# Fitting an antibody to a PTS EIIB domain

Our target was a PTS EIIB type-2 domain-containing protein from Chloroflexota.

Target sequence: MAKQIAGADVKKIVIACEAGMGSSLMVTNKLKKKVKAANLDVEVSHTSARAIPEDAQVVVVHKGLAKMALEKAPWAVIIPFDNFMNIPVFDKIIAAIQKNGIIKGIG

Starting antibody Fv: VH: QVQLQQWGAGLLKPSETLSLTCAVYGGSVDDHPWSWIRQPPGKGLEWIGEIVDEENIKYNPSLKSRVTMSVDTSKNQFSLKVSSVTAADTAVYFCARVSLDEEGFDVWGKGTTVTVSS VL: QSVLTQPPSASGTPGQRVSISCSGSSSNIGEYYVWWYQQLPGTAPKLLIFYNNYRPSGVPDRFSGSKSGTSASLAISGLRSEDEADYYCAAHDSSLNARVFGTGTKVTVL

Predicted starting complex, target first:
């Protein structure tokens, strides 16, 4: 069942990758810069998809990990991507937070 | 399109320090994690380590005591040092980009042959 | 010593299907996804498969991967002479906190 969250309610975004190594950290750093530039009060962190924290509200993962993320974090809004270097997903998330739009996950 | 150009001294004596540099063209060293992988003659690939920035580096535990990796943002380069080399360090050394999407090594340098004399 | 074991060689004639196994353990393939790399003679490796069975852009669909338990497999269907190369599996290993490569398989096209 697909989850959604209003942008104004978003306080924590988690970037999840296979092992929590440098790729998720690098992606996290890119999103942190966008959040800071937009002057938003949103925590951004990274983790392994196997250890998504219970307080994660929005979880961003590569589409190849989406099934695992849905299983491990059924409470969270799961946002898949397939091309982080062309990142409309981050711009969409930022815009929704700024304008209190709805962020829909997969399910 | 990102390309990697690597260089360094190819012939060393035992106990010397191996020093290799990899320059990033068509992209920024700040946009990806970077890695060094080596391949001894006639053998397979061995991961040496991965660097995001000066605070976030992982090394192969078999090499950790002798390896240092670094990034120079101003030159758009990253580097590898291996101290106290022996003949066992003879290999082709590759620099590589870690893809954010695939989490694999999607761009590689051409390799630098390093021979440690006996 | 490599923690991921592959057969040293595999061969086929053009058009055949060739499979390459990669044997690991619970700390690597049993827990993590698998990558595959192709290394043509005299060149650097190229990413061929990621997340068990995804292909990067430009990799033909005759290359496919699978995983079961602590083992993985790369299949090459419709074998071509340009597929003659060394192939390496790779995965994260939690006990080493490191990426590990397989021992490598030389594919020969007869």
């Amino acid at each position: 069942m697909a989850k959604q969250i209003a942008g104004a309610d978003v306080k924590k975004i988690v970037i999840a990758c296979e092992a929590g190594m440098g790729s998720s950290l690098m992606v996290t750093n890119k999103l942190k810069k966008k959040v800071k530039a937009a002057n938003l009060d949103v925590e951004v962190s990274h983790t392994s998809a196997r250890a998504i924290p219970e307080d994660a509200q929005v979880v961003v993962v590569h589409k190849g990990l989406a099934k695992m993320a849905l299983e491990k974090a059924p409470w969270a809004v799961i946002i898949p991507f397939d091309n982080f270097m062309n990142i409309p997903v981050f711009d969409k998330i930022i815009a929704a937070i700024q304008k209190n739009g709805i962020i829909k996950g997969i399910g | 399109q990102v390309q990697l150009q690597q260089w360094g001294a190819g012939l060393l004596k035992p106990s010397e320090t191996l020093s290799l540099t990899c320059a990033v063209y068509g992209g920024s060293v700040d946009d990806h994690p970077w890695s060094w992988i080596r391949q001894p003659p006639g053998k397979g690939l061995e991961w040496i380590g991965e660097i995001v920035d000066e605070e976030n580096i992982k090394y192969n535990p078999s090499l950790k005591s002798r390896v240092t990796m670094s990034v120079d943002t101003s030159k758009n380069q990253f580097s590898l040092k291996v101290s106290s080399v022996t003949a066992a360090d003879t290999a082709v050394y590759f620099c590589a980009r870690v893809s954010l999407d695939e989490e694999g090594f999607d761009v590689w340098g051409k390799g630098t042959t390093v021979t440690v004399s006996s | 010593q490599s923690v991921l074991t592959q057969p040293p060689s595999a061969s086929g004639t053009p058009g055949q299907r060739v499979s390459i196994s990669c044997s690991g353990s619970s700390s690597n393939i049993g827990e993590y996804y698998v990558w595959w790399y192709q290394q043509l003679p005299g060149t650097a490796p190229k990413l061929l498969i990621f997340y068990n069975n995804y292909r990067p852009s430009g990799v033909p669909d005759r290359f496919s991967g699978s995983k079961s338990g602590t083992s993985a497999s790369l299949a090459i269907s419709g074998l071509r002479s340009e597929d003659e190369a060394d192939y390496y599996c790779a995965a994260h290993d939690s006990s080493l906190n490191a990426r590990v490569f397989g021992t490598g398989t030389k594919v020969t096209v007869l």

The site joined the target's Cys17–Met21 stretch to a helix bearing Gly22, Ser23, Leu25 and Met26. Around them lay Arg50, the His62–Met68 patch and Phe84. We'll always call antibody residues heavy or light, so the others are the target's. Numbering is sequential along each chain, with no antibody scheme applied.

All structures and outcomes here were predicted by a model, not measured by experiment. Each candidate was built on the reference, the best design so far, and compared with it.

## Heavy P33V + D101S + E103Y

At the start, heavy Pro33 rested against Gly22 and Met26. Heavy Asp101 hydrogen-bonded to the Phe84 backbone, and heavy Glu103 to Ser23 and the Glu18 backbone. Replacing them with valine, serine and tyrosine gave a far poorer predicted binder.

The antibody could no longer be placed reliably. Losing the bonded carboxylates was a plausible cause, though no mutation was tested alone.

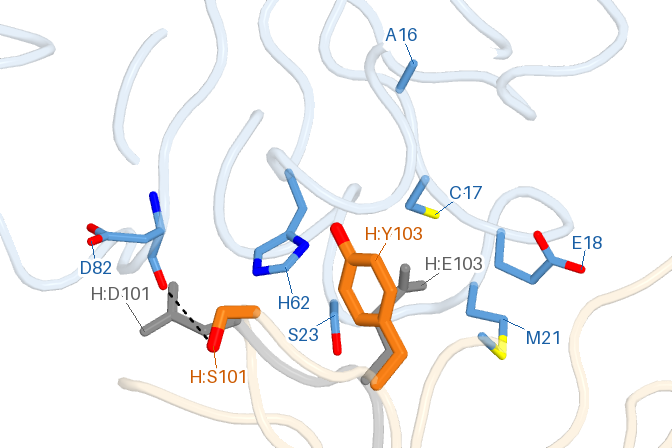
Heavy E103Y + D101S are shown near Glu18, Ser23 and His62, with old side chains gray, new ones orange and target residues blue. Dashes in these pictures mark polar contacts in a single prediction; only those that persist from model to model count as bonds in the text.

## Heavy P33Y + light Y54D

Heavy Pro33, beside Gly22 and Met26, now became tyrosine, while light Tyr54, which lay against Lys63 and Gly64, became aspartate. This candidate was a much poorer predicted binder than the start.

Its binding arrangement was uncertain. Tyrosine may have crowded the helix, or aspartate may have been an inadequate substitute for a broad ring.

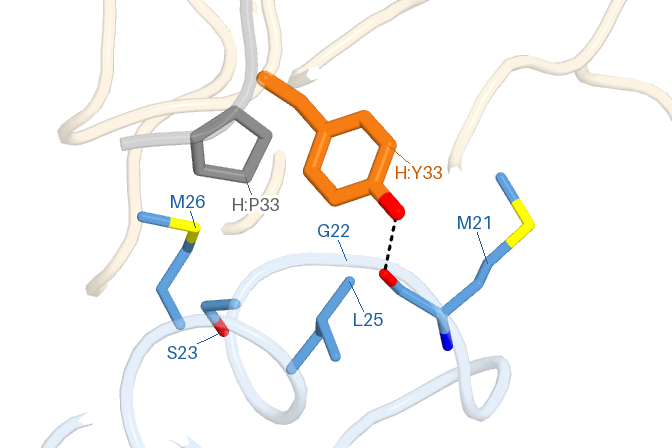
Heavy P33Y is shown beside Gly22, Leu25 and Met26.

## Heavy L100I + light E31D

Heavy Leu100 touched Ser23, Met26, Phe84 and Met85, and light Glu31 bonded to Arg50 through its own backbone. With isoleucine and aspartate in their places, we had a better predicted binder, which became the reference.

Heavy Ile100 kept those neighbours except Met85, and light Asp31 kept the backbone bond. Heavy Asp101 gained a backbone hydrogen bond to His62, while some packing at Ala19 and Met21 disappeared. These conservative changes may have let the loops settle more favorably.

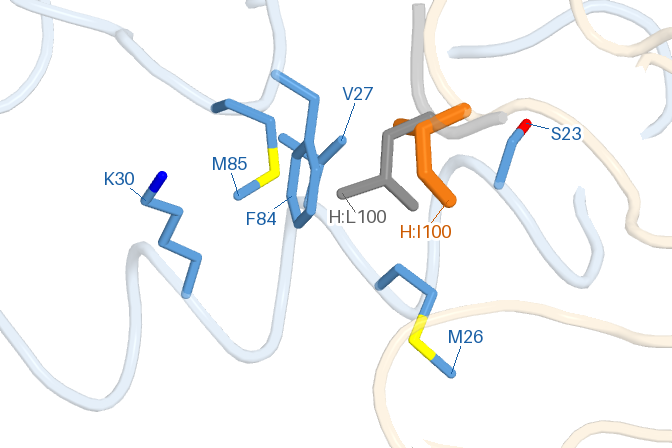
Heavy L100I is shown among Ser23, Met26, Phe84 and Met85.

## Heavy I100L + light Y33K

Heavy Ile100, against Ser23, Met26 and Phe84, went back to leucine. Light Tyr33, which covered Leu65 and Met68 and bonded to Glu18 through its backbone, became lysine. The result was a poorer predicted binder.

Leucine exchanged Phe84 for Val27. Lysine kept the backbone bond and touched Glu18 and Leu65, but lost Met68. A new salt bridge from heavy Asp31 to the target's Lys30 apparently did not compensate for the altered hydrophobic packing.

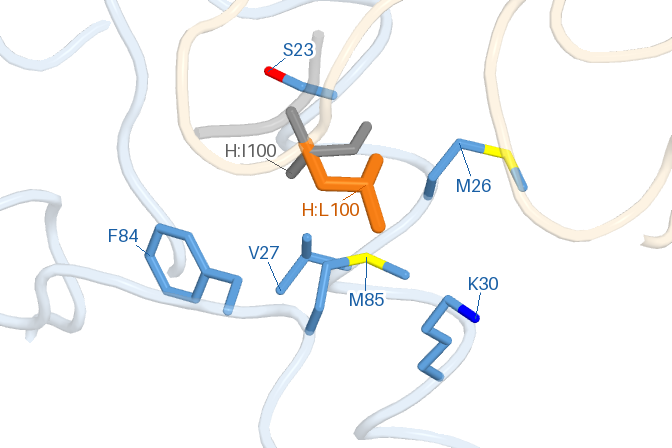
Heavy I100L is shown with Met26, Val27 and Phe84.

## Light Y33K + H92N

What if lysine replaced light Tyr33, over Leu65 and Met68, while asparagine replaced light His92, against Ala19? That pair made a poorer predicted binder than the reference.

Lysine again missed Met68, and asparagine only grazed Glu18 and Ala19. Heavy Ser99 gained a backbone bond to Ser23, but the bonds from heavy Glu50 to Gly22 and heavy Asp101 to His62 vanished. Removing the rings may have shifted the whole interface.

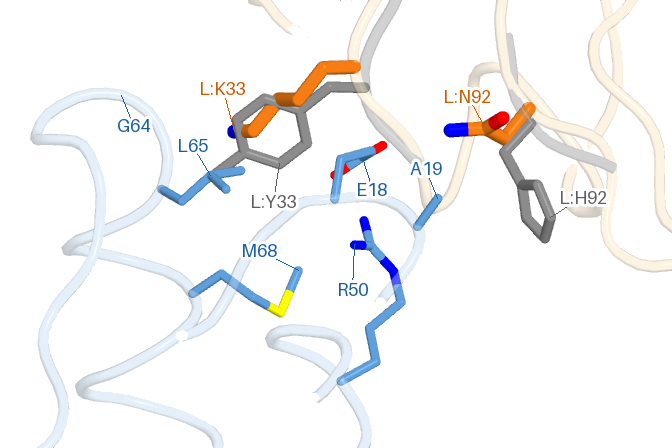
Light Y33K + H92N are shown near Glu18, Ala19, Leu65 and Met68.

## Light Y32A + Y33K + H92N

The same two mutations were joined by alanine at light Tyr32, whose ring had contacted Glu18 and Arg50. Against the reference, this was a far poorer predicted binder.

Alanine made only glancing contact. Light Lys33 hydrogen-bonded to the Gly64 backbone and light Asn92 to Glu18, yet the same heavy-chain bonds were lost. New polar contacts, it seemed, could not repay what had been removed.

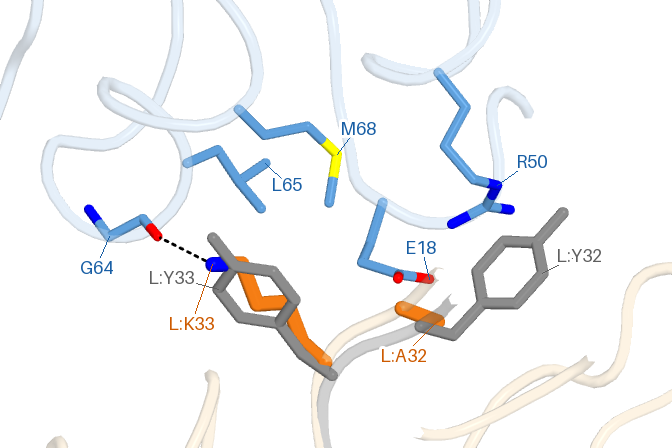
Light Y33K + Y32A are shown with Glu18, Arg50, Gly64 and Met68.

## Light Y51Q + H92L

Light Tyr51 lay across His62, Gly64 and Leu65, and light His92 met Ala19. Glutamine and leucine at these positions produced a much poorer predicted binder.

No dependable complex emerged. A flexible amide may have covered the Gly64 patch less well than a flat ring, though the leucine could also have been responsible.

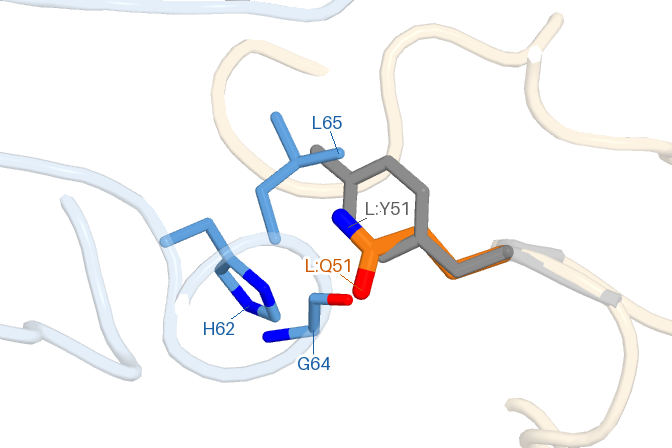
Light Y51Q, laid onto the earlier design's pose, is shown beside His62, Gly64 and Leu65.

## Heavy H32S + V52Y

Heavy His32, which only brushed Met26, became serine, and heavy Val52, against Leu25 and Met26, became tyrosine. The candidate was a poorer predicted binder.

Serine remained peripheral, while tyrosine kept both neighbours and added a hydrogen bond to the target's Asn29. The contacts did not explain the decline.

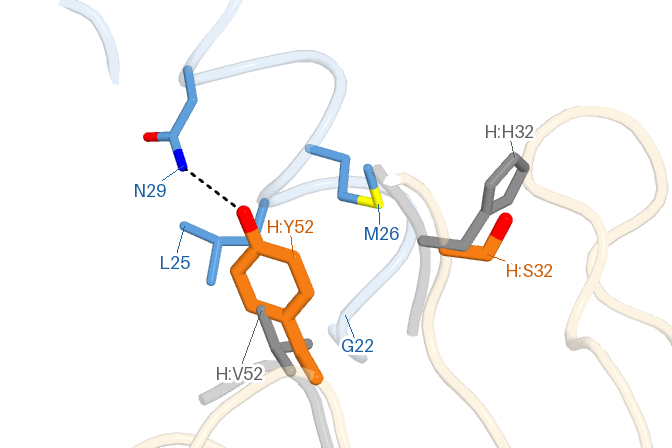
Heavy V52Y + H32S are shown near Leu25, Met26 and Asn29.

## Heavy E103Y + light D31T

Heavy Glu103 sat against Cys17, bonding to Ser23 and the Glu18 backbone, while the backbone of light Asp31 bonded to Arg50. Changing them to tyrosine and threonine left a far poorer predicted binder.

The model found no convincing placement. A carboxylate is well suited to accepting bonds from backbone amides and a serine hydroxyl, and a bulky phenol probably could not take over that job.

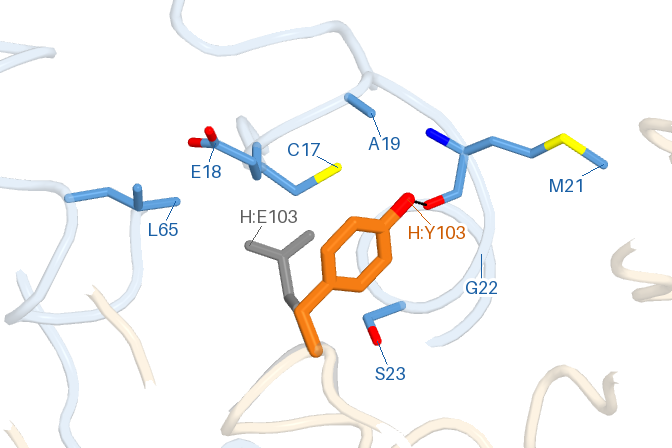
Heavy E103Y is shown among Cys17, Glu18, Ala19 and Ser23.

## Light Y32A + Y54W + S94D

Light Tyr32, against Glu18 and Arg50, became alanine. Light Tyr54, on Gly64, became tryptophan, and light Ser94, with no consistent partner, became aspartate. Together they gave a better predicted binder, and all three were carried forward.

Alanine hardly reached the target, but tryptophan spanned Lys63 and Gly64. Salt bridges formed from light Asp94 to Arg50 and from light Asp31 to the target's Lys72. Broader aromatic cover and complementary charge plausibly outweighed the losses, which included the bond from heavy Asp101 to His62. Notice that light Y32A had now appeared in both a loss and a gain, so its own effect remained unknown.

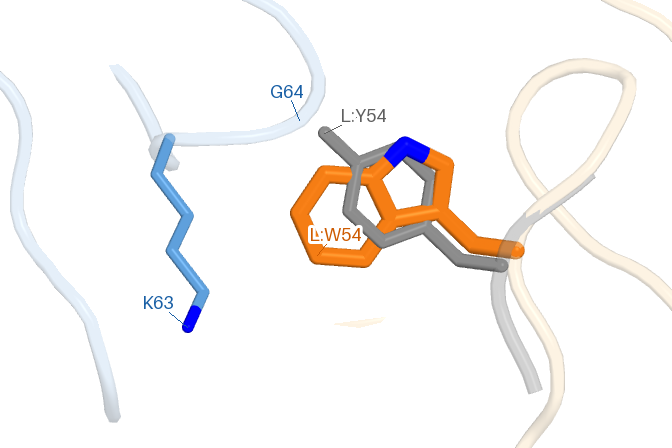
Light Y54W is shown beside Lys63 and Gly64.

## Heavy P33S + N56D

In this new reference, heavy Pro33 still met Gly22 and Met26, and heavy Asn56 touched Leu25. With serine and aspartate there, the antibody was a poorer predicted binder.

Aspartate kept Leu25, but serine lost Met26 and only skimmed Gly22. Heavy Ile100 also lost its packing against Ser23. Proline's compact ring may have helped seat the heavy chain on this helix.

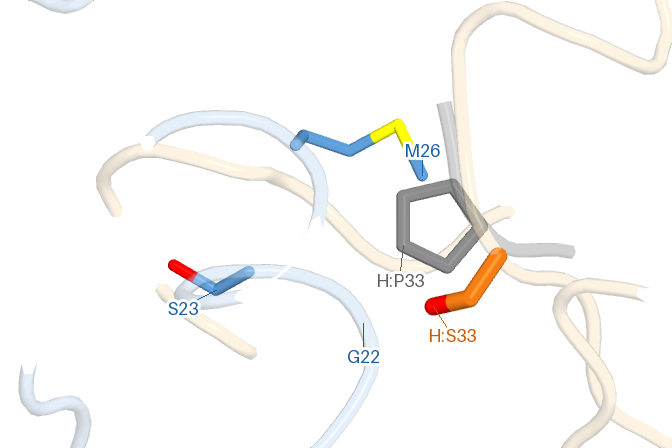
Heavy P33S is shown with Gly22, Ser23 and Met26.

## Heavy D30A + heavy D31H + light Y51W

Heavy Asp30 and heavy Asp31, both at the fringe of Met26, became alanine and histidine. Light Tyr51, over His62, Gly64 and Leu65, became tryptophan. Out came a far poorer predicted binder.

All three kept their neighbours, and heavy Val52 regained Met26, so the contacts offered no clear explanation. The larger ring or the loss of negative charge might have mattered.

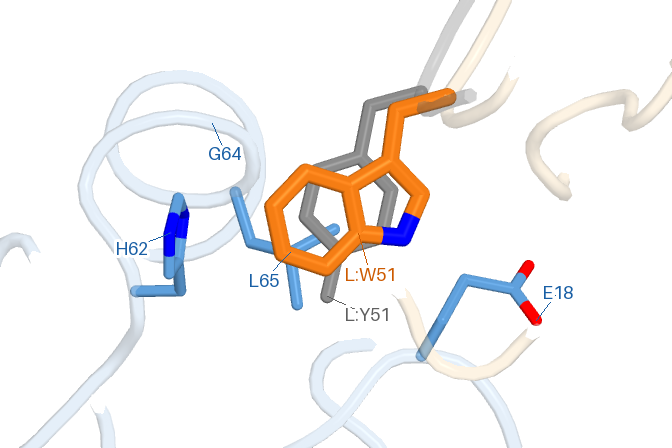
Light Y51W is shown near His62, Gly64 and Leu65.

## Heavy N56L + E103V

Leucine replaced heavy Asn56, next to Leu25, and valine replaced heavy Glu103, which touched Cys17 and Ser23 and bonded to the Glu18 backbone. This was a much poorer predicted binder.

As with every candidate lacking that glutamate, the antibody's position was unresolved. Valine's side chain cannot hydrogen-bond, which again suggested that this pocket favored a carboxylate.

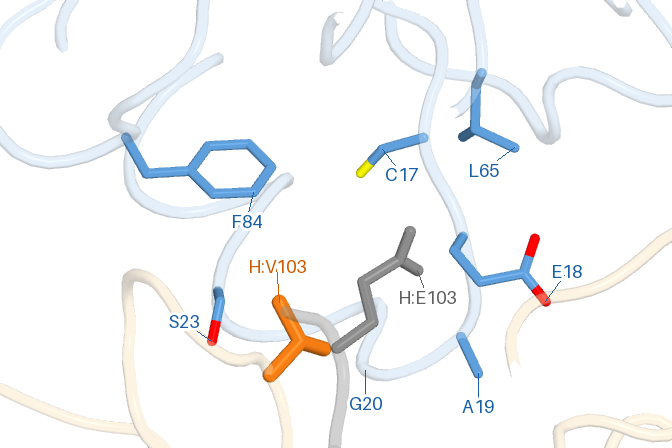
Heavy E103V is shown among Cys17, Glu18, Ala19 and Ser23.

## Heavy V52W + I100M

Heavy Val52 contacted Leu25, while heavy Ile100 nestled among Ser23, Met26 and Phe84. Tryptophan and methionine in their places yielded a far poorer predicted binder.

There was no trustworthy structure to inspect. Tryptophan may have been too bulky, consistent with the earlier tyrosine there, or flexible methionine may have fitted less snugly than isoleucine.

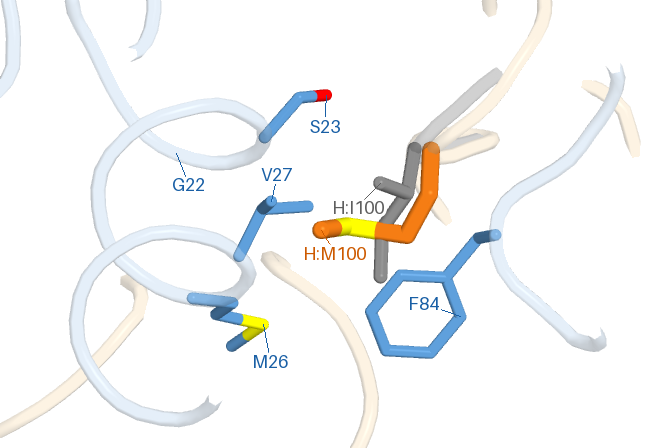
Heavy I100M is shown with Ser23, Met26 and Phe84.

## Heavy N56H + S99N

Heavy Asn56, against Leu25, became histidine, and heavy Ser99, which had no lasting target contact, became asparagine. The candidate was a better predicted binder and became the reference.

Histidine still touched Leu25, and asparagine found no regular partner, so the contacts left the gain unexplained. A ring may have covered the leucine better, or asparagine may have steadied its own loop.

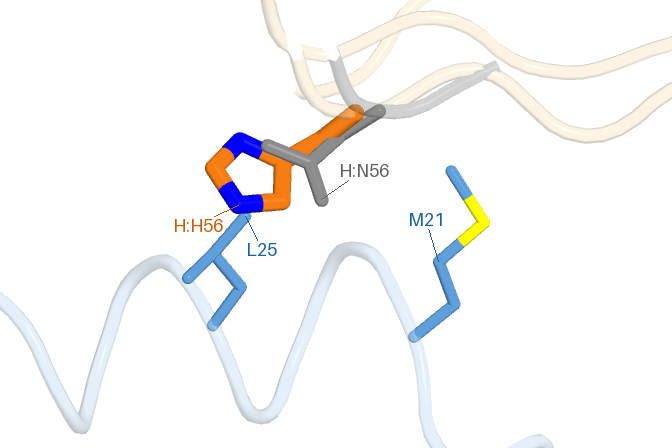
Heavy N56H is shown beside Met21 and Leu25.

## The resulting antibody and the target's preferences

That candidate was the best overall, and a far better predicted binder than the start, with a confidently modelled interface. It carried heavy N56H + S99N + L100I and light E31D + Y32A + Y54W + S94D.

Final sequence: VH: QVQLQQWGAGLLKPSETLSLTCAVYGGSVDDHPWSWIRQPPGKGLEWIGEIVDEEHIKYNPSLKSRVTMSVDTSKNQFSLKVSSVTAADTAVYFCARVNIDEEGFDVWGKGTTVTVSS VL: QSVLTQPPSASGTPGQRVSISCSGSSSNIGDAYVWWYQQLPGTAPKLLIFYNNWRPSGVPDRFSGSKSGTSASLAISGLRSEDEADYYCAAHDDSLNARVFGTGTKVTVL

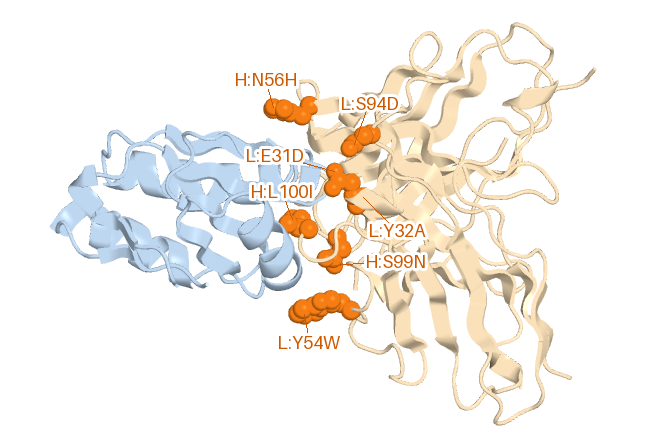
The whole final complex is shown with the target pale blue, the antibody pale orange and side chains that differ from the start as orange spheres.

So what did this target want? At the centre, the predictions favored carboxylates that could bond to its backbone: heavy Glu103 at Glu18 and Ala19, and heavy Asp101 at Phe84. Heavy Glu50, never varied, did likewise at Gly22. Along the Gly22–Met26 helix they favored compact nonpolar side chains, namely heavy Pro33, heavy Val52 and heavy Ile100, with heavy His56 beside Leu25.

Across the His62–Met68 patch they favored aromatic rings: light Tyr33, light Tyr51 and light Trp54. Acidic side chains suited the edge near Arg50 and Lys72, where light Asp31 held its salt bridge, although that of light Asp94 was not among the final contacts.

The changes to avoid, by these predictions, were replacing heavy Glu103 or heavy Pro33, putting a large ring at heavy position 52, and exchanging light Tyr33, light Tyr51 or light His92 for the residues tried. Because mutations always came in groups, each of these preferences remained an inference.